The target was a phosphoribosyltransferase.

Target sequence: MIKIDNKIHLYWSDIELLTDKLCEEIIKIPNVTHISGLSRGGLIPAVMVSHKLNLPYTDKILWSDDKVIRNTLLIDDICDSGETLYNSEAAITAVLHHKPHTAKFTPTAYAQRFDGDEWIIYPWEKSDSQAIQDYKLR

Starting minibinder sequence: MRPGETADEYHARITARIKELIAADDHDGLFAVVREGKRQAFAALQALYRDGDITDAEYDKYFDEMIWFVLNVLLPMR

Folding the sequences together gives this model.
């Protein structure tokens, strides 16, 4: 990762390490049978976790349905405010980054606690990555 | 969540509250916590299990009760 101004830019190698760490926390949660991702930032981590734990991915979480659905873990990239995770139907949630000073709640699991006020920029957020590369080439 | 409370302080407070409710077998109190913030309530229950404060059987029982309340009480009201 690299910090420029008040922004922390993550490399794909950082995401690999964070998802490994998140998997270490997820296996402590009983009865997780499916993985889901909160669109869009959670989709990449969710697919990575689905592969690493060999658990099926699902696009939907139905609280009104089937015992299998109740055992679905919903993944996002960050719990910053946590508003979207808070409003989801998921019983169990996980994130790469948890910011306890701004979040509305604590997710069931997280890979890294982040106490600072820096903006975390994930490698799939192309516009920021392109601007940084252009600046460095000057 | 209370004014000025961080998410971690909120988590700790709800975890302590659910531990008391489980010890008392207080289902109405548990459902009130779930109604207030179901995401935090589920995370708190898992924390009690992870820390060894409740057994496998207690985790399964209260998780199922919390799910039942969400499916049969909270979701039909939306």

All structures and outcomes below were computed from a structural model, so they are plausible but untested by experiment.

Round 1 introduced Ala7Val/Gln46Ala into the binder, giving a large predicted gain, and this variant became the current lead. In helix 1, Ala7 had formed backbone hydrogen bonds with target Pro100 and Thr106; valine lost these but still rested against target Pro100 and Phe105. In helix 3, Gln46 had bonded to the backbone of target Lys28 and lain against Ile29 and Thr108, whereas alanine only grazed Thr108. Binder Arg50 gained a bond to that threonine's backbone. Shortening residue 46 may have let the helix settle, but neither mutation was tested alone.

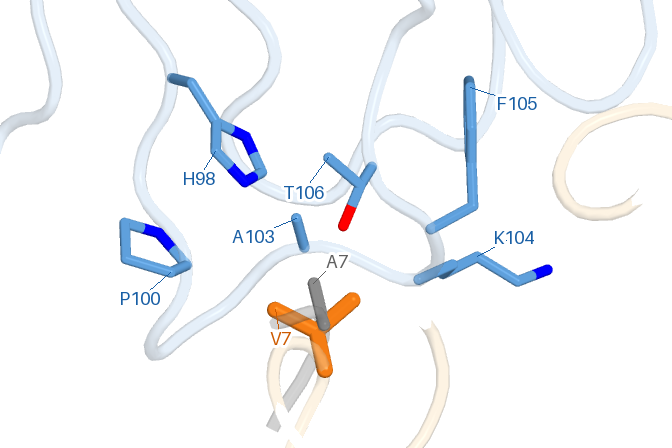
Ala7Val near target His98, Pro100, Phe105 and Thr106, with the old side chain gray, the new one orange and target residues blue. Here and below, any dashes link polar atoms that lie close in one sampled model; a bond that most other predictions lack is treated as absent in the text.

In round 2, Phe63Tyr/Leu71Gln came out far behind in the prediction. Both positions lay in helix 4, where Phe63 had touched target Ala91 and Ile92, and Leu71 had met target Trp63 and Ser64. The variant could not be placed reliably on the target. Adding polar groups to largely nonpolar contacts was a plausible cause, though either mutation could have been responsible.

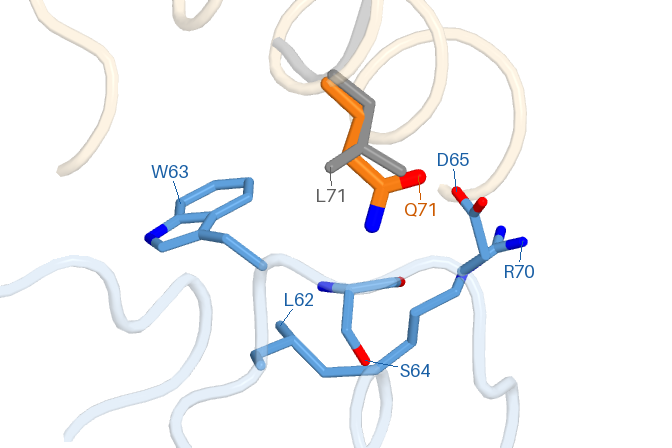
Leu71Gln, overlaid on the earlier design's pose, near target Trp63, Ser64, Asp65 and Arg70.

Round 3 tried Asp8Ile/Gln40Arg, a large predicted loss. Asp8 in helix 1 had formed a salt bridge with target Arg113, while Gln40 in helix 3 had lain against target Phe105 and bonded to the Thr106 backbone. No dependable binding arrangement emerged. Isoleucine cannot pair with a charge, and arginine may have been too long for the glutamine's site.

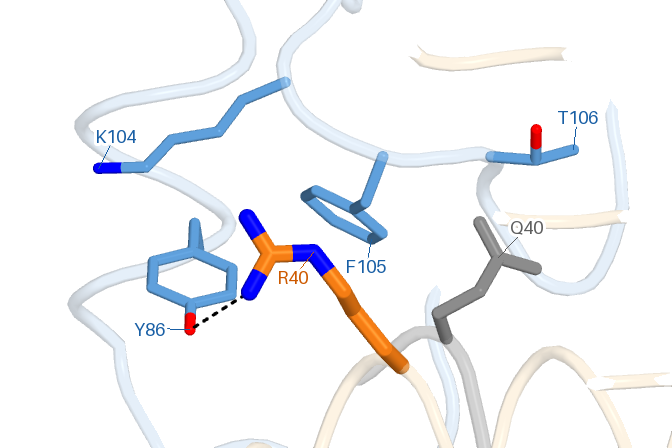
Gln40Arg with target Tyr86, Lys104, Phe105 and Thr106.

Val7Lys/Ile67Gln, in round 4, was computed to be strongly unfavorable. Val7 had contacted target Pro100 and Phe105, and Ile67 in helix 4 had contacted target Trp63 and Arg70. The variant's position was too uncertain to assign new contacts. Both mutations put polar groups where hydrocarbon had met a ring, which probably made those surfaces costlier to bury.

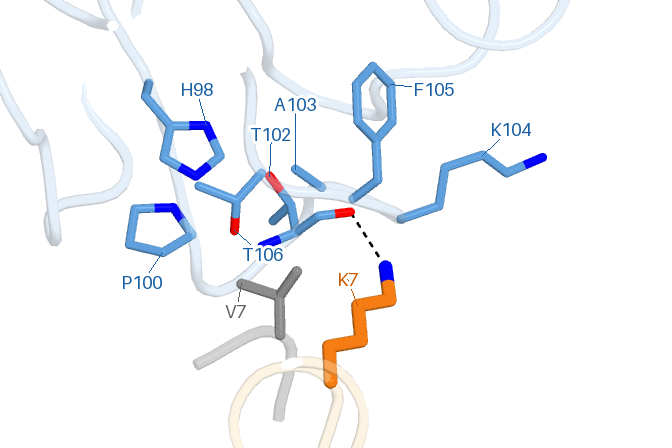
Val7Lys beside target His98, Pro100, Phe105 and Thr106.

Round 5 made the single mutation Arg39His, which came out ahead in the prediction and was carried forward. From helix 3, arginine had touched target Trp63, Tyr86 and Phe105 and bonded to the backbones of Tyr86, Ser88 and Ala90. Histidine gave up the Trp63 contact, kept the rest and added a bond to the backbone of target Leu85. Its compact ring seemed to suit a site offering both aromatic neighbors and backbone partners, with less flexibility to lose than arginine.

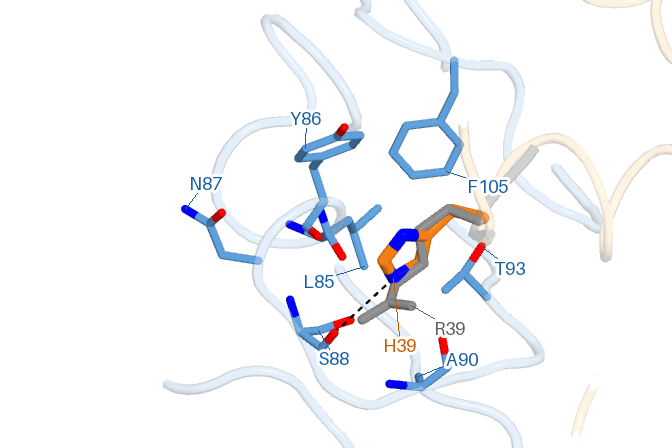
Arg39His among target Leu85, Tyr86, Ser88, Ala90 and Phe105.

Round 6 combined Val7Gln/Ala43His and produced a large predicted loss. Gln7 kept valine's contacts and added a hydrogen bond to target Thr106. In helix 3, Ala43 had only brushed target Thr106, Pro107 and Thr108; histidine pressed against them and bonded to the Pro107 backbone. However, binder His11 lost target Thr106, and binder Phe63 lost target Ala91. The larger side chains may have made their contacts by displacing others.

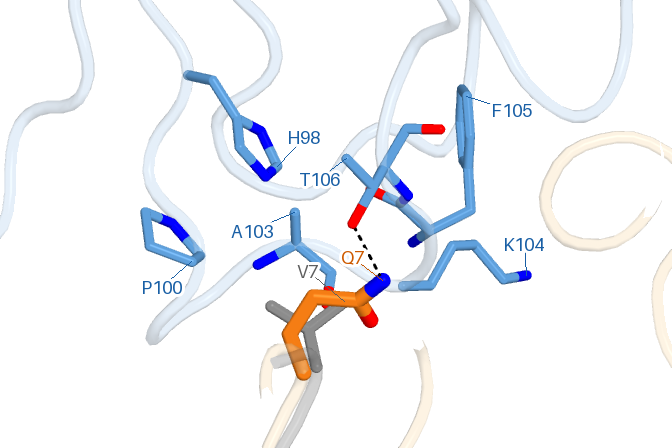
Val7Gln near target Pro100, Ala103, Phe105 and Thr106.

Val7Phe alone, in round 7, fell far behind the current lead in the prediction. Phenylalanine lost valine's contacts with target Pro100 and Phe105 and touched Thr106 instead. Because nothing else was mutated, the result suggested that hydrophobicity was not enough at position 7: the side chain also had to fit close against this target loop.

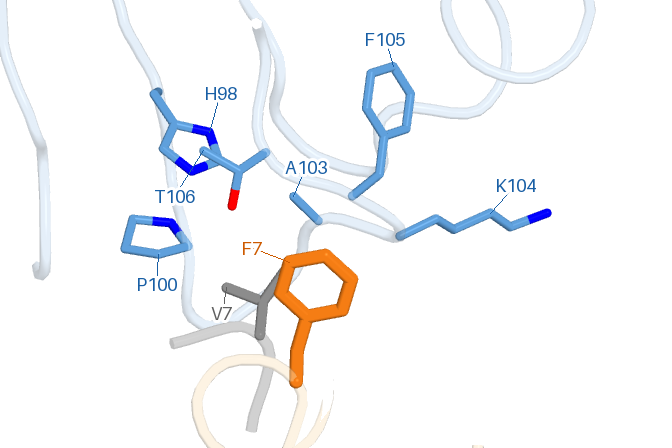
Val7Phe with target His98, Pro100, Phe105 and Thr106.

In round 8, Phe42Arg/Leu75Ala was computed to be highly unfavorable. Arginine at position 42 in helix 3 retained phenylalanine's contact with target Ala91 and added bonds to the Ala90 and Ala91 backbones. In helix 4, alanine lost Leu75's faint contact with target Trp63. The new bonds may not have repaid the cost of removing water from a charged group, although the shortened leucine could also have contributed.

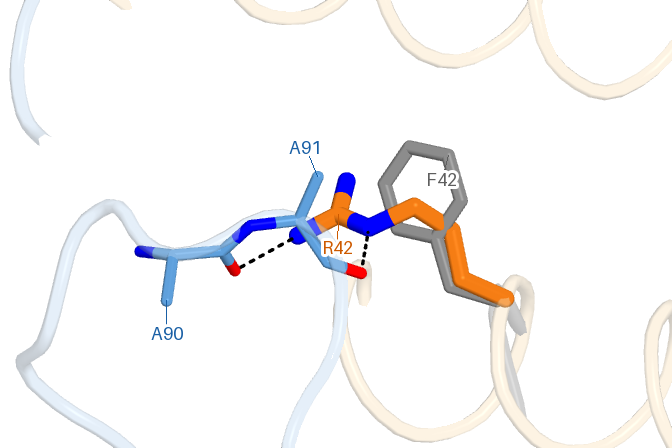
Phe42Arg beside target Ala90 and Ala91.

Round 9 tested Asp8Tyr/Leu75Pro, which came out behind in the prediction. Tyr8 exchanged the salt bridge to target Arg113 for a hydrogen bond and spread across His98, Pro100 and Arg113. Pro75 made no lasting target contact, while binder Met77 gained one with target Glu89. The lost charge pair or proline's tendency to disrupt a helix could have outweighed the added packing.

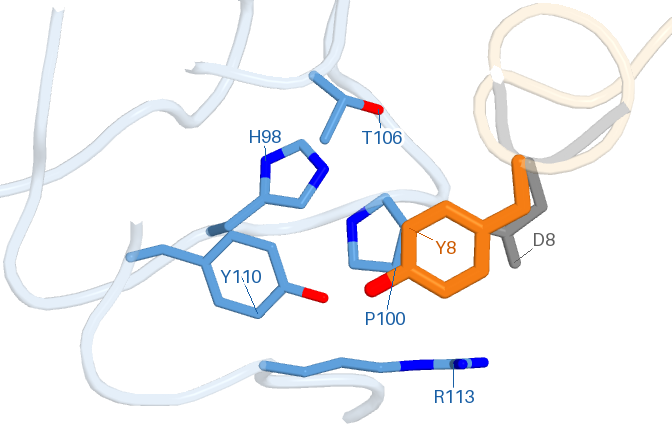
Asp8Tyr near target His98, Pro100 and Arg113.

A large predicted loss followed Ala43Asn in round 10. Where alanine had scarcely reached the target, asparagine bonded to the backbones of target Thr106 and Thr108 and to the Thr108 side chain, and lay against Pro107 and Thr108. Nearby, binder Gln40 lost its contact with target Phe105. As with histidine in round 6, extra bulk here seemed to disturb the surrounding fit despite adding hydrogen bonds.

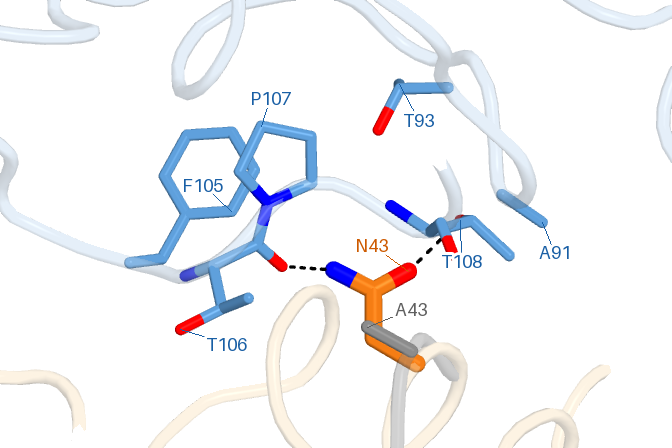
Ala43Asn with target Phe105, Thr106, Pro107 and Thr108.

Round 11 brought a predicted gain with Val7Ala/Asp56Gln, and both mutations entered the current lead. The restored Ala7 recovered its backbone bonds to target Pro100 and Thr106 and its contact with Ala103. Binder Met1 again touched target Lys104, and binder Asp8 reached target His98 and Pro100. In helix 4, Gln56 lightly met target Pro30 and Asn31, where aspartate had made no stable contact. Closer seating of helix 1 was a likely explanation, but the two mutations were not separated.

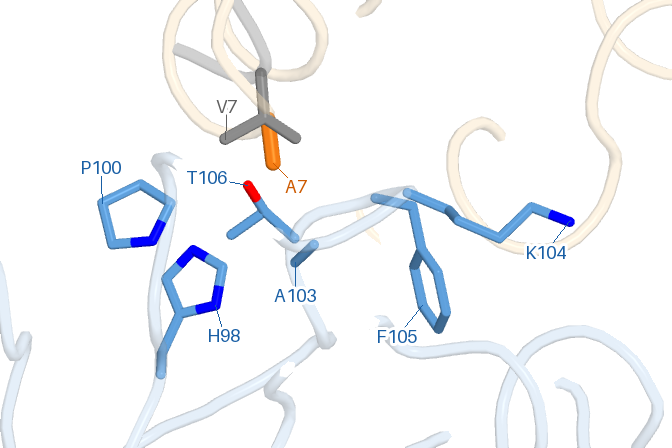
Val7Ala beside target Pro100, Ala103, Phe105 and Thr106.

Ala7Leu/Lys38Leu, in round 12, came out far behind in the prediction. Leu7 held none of alanine's contacts, and those just gained by binder Met1 and Asp8 disappeared. Leu38 in helix 3 touched target Trp63, as lysine had, and that helix picked up contacts with target Trp63, Tyr86 and Lys104. The pattern suggested that leucine pushed helix 1 away from the target loop, without excluding a cost at position 38.

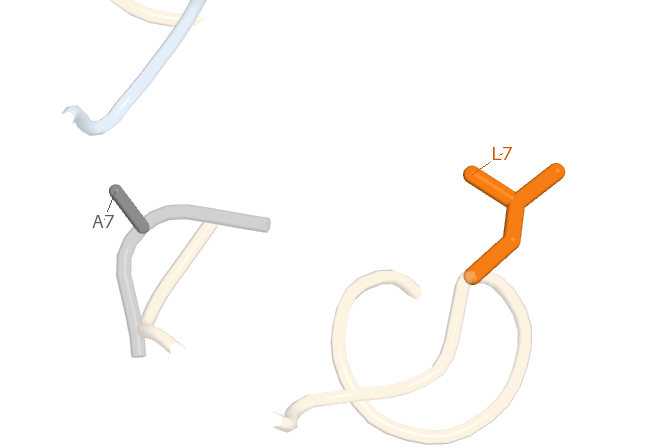
Ala7Leu, with the old binder overlaid on the new pose and no target residue close enough to be drawn.

Round 13 introduced Gln56His, which was essentially neutral in the prediction and was not kept. Histidine turned glutamine's glancing contacts into packing against target Pro30 and a hydrogen bond to Asn31. These closer contacts brought no evident benefit, suggesting that either neutral polar side chain could serve here.

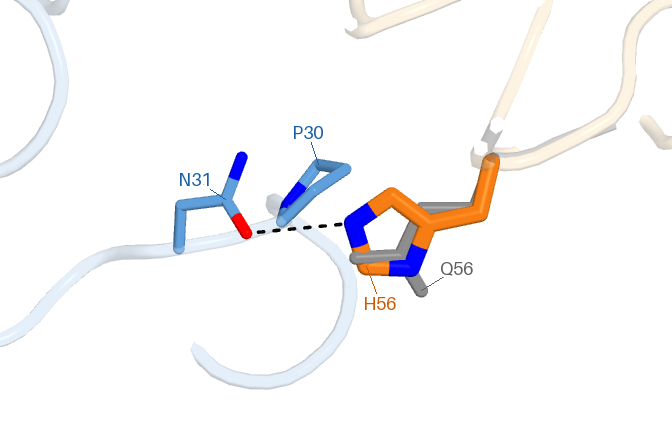
Gln56His near target Pro30 and Asn31.

In round 14, His39Arg/Asp60Glu was computed to be unfavorable. Arginine kept the contacts with target Tyr86 and Phe105 and reached Glu89, but lost histidine's bonds to the Leu85, Ser88 and Ala90 backbones. In helix 4, the longer Glu60 lost aspartate's bond to target Asn31, which bonded to binder Tyr59 instead. The result agreed with the preference for histidine in round 5, though position 60 may have shared the cost.

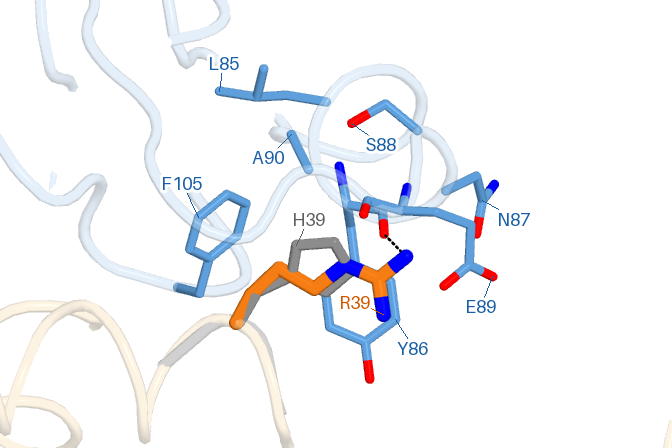
His39Arg among target Leu85, Tyr86, Ser88, Glu89, Ala90 and Phe105.

Ile14Ser gave a predicted gain in round 15 and joined the current lead. Neither side chain at this helix 1 position made a persistent target contact. Elsewhere, binder His39 gained target Trp63, and binder Ile67 and Leu71 reached target Asp65, while binder Asp8 lost hydrogen bonds to target His98 and Thr106. A shift in helix packing was possible, but the contacts did not directly explain the gain.

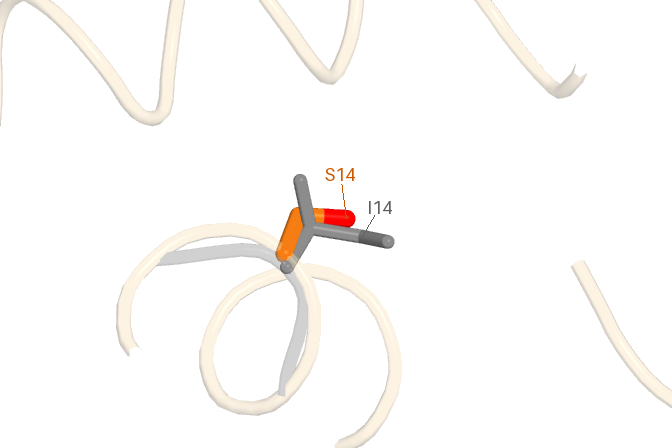
Ile14Ser, with no target residue near enough to be shown.

Round 16 paired Phe63Tyr/Asp64Tyr in helix 4, for a predicted loss. Phe63 had nestled against target Arg70, Ala91 and Ile92; tyrosine left them and bonded to target Asn71. Tyr64 touched target Ile69 in place of aspartate's salt bridge with Arg70. Binder Lys38, His39 and Phe42 also lost contact with target Trp63. The new interactions apparently did not make up for the nonpolar packing and charge pair together.

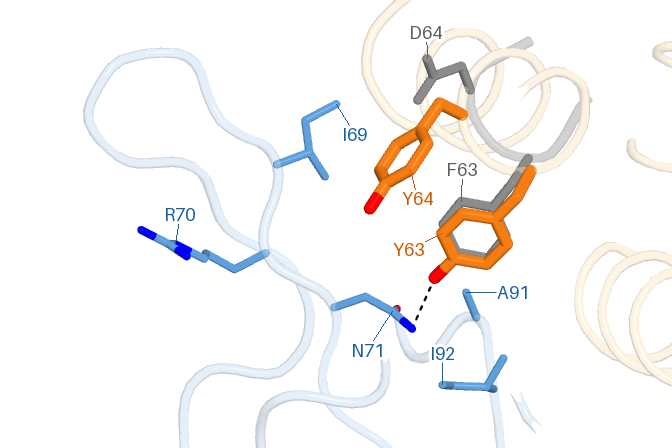
Phe63Tyr/Asp64Tyr with target Ile69, Arg70, Asn71, Ala91 and Ile92.

Tyr49Asp/Asp64Gln was computed to be strongly unfavorable in round 17. Tyr49 in helix 3 had rested on target Pro30, and Asp64 had paired with target Arg70. The model found no convincing placement for the variant. Aspartate offers no broad face for a proline ring, and glutamine lacks the charge for a salt bridge, so either mutation might have loosened the interface.

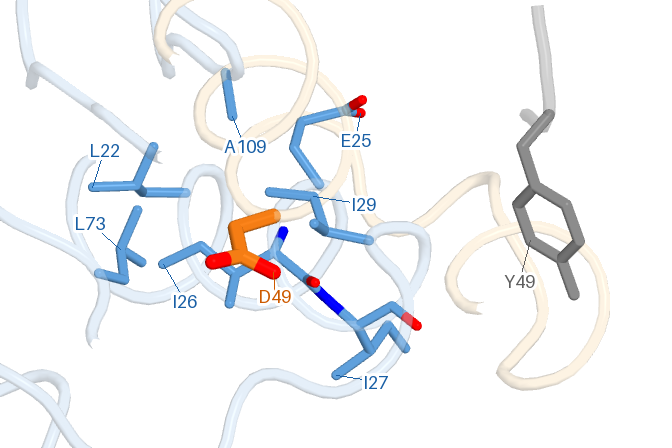
Tyr49Asp, overlaid on the earlier design's pose, near target Glu25, Ile26, Ile27 and Ile29.

In round 18, Tyr59Thr came out far behind in the prediction. Threonine in helix 4 still touched target Pro30, as tyrosine had, but binder Phe63 exchanged target Ala91 for Pro30. Binder Gln56 lost a bond to target Asn31, and binder His39 lost target Trp63 while gaining a bond to the Ala90 backbone. The smaller, branched side chain, which is also less suited to helices, probably failed to support its neighbors as the ring had.

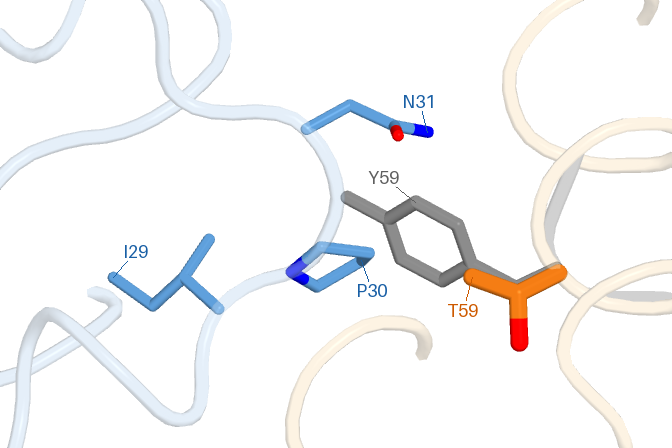
Tyr59Thr beside target Ile29, Pro30 and Asn31.

The best design overall was the lead from round 15, which carried Ile14Ser/Arg39His/Gln46Ala/Asp56Gln and came out far ahead of the start in the prediction.

Final sequence: MRPGETADEYHARSTARIKELIAADDHDGLFAVVREGKHQAFAALAALYRDGDITQAEYDKYFDEMIWFVLNVLLPMR

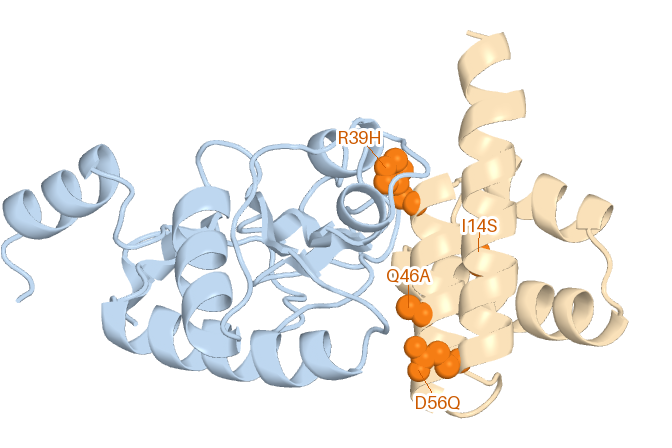
The whole final complex, with the target pale blue, the binder pale orange and side chains that differ from the start as orange spheres.

Against this target, the predictions favored small side chains where the binder approached the target loop from Pro100 to Thr108. Alanine at binder position 7 allowed backbone hydrogen bonds, valine was tolerated, and every variant with something larger fell far behind. Alanine was also preferred at 43 and, as part of a double mutation, at 46. Among the binder's polar residues, the predictions favored His39 against the target backbone around Tyr86, accepted glutamine or histidine at 56, and preferred serine to isoleucine at 14 for unclear reasons. The best design also kept Gln40 and Asp60 as hydrogen bond partners, and Asp8 and Asp64 opposite target Arg113 and Arg70, although these were varied only in double mutants.

The favored nonpolar surface placed binder Tyr49 and Tyr59 on target Pro30, binder Phe42 and Phe63 around target Ala91, and binder Ile67, Val70, Leu71 and Leu75 around target Trp63. Of these positions, only 59 was tested alone. The predictions argued against making these patches more polar, removing the salt bridges, or enlarging a closely fitted side chain for the sake of extra hydrogen bonds.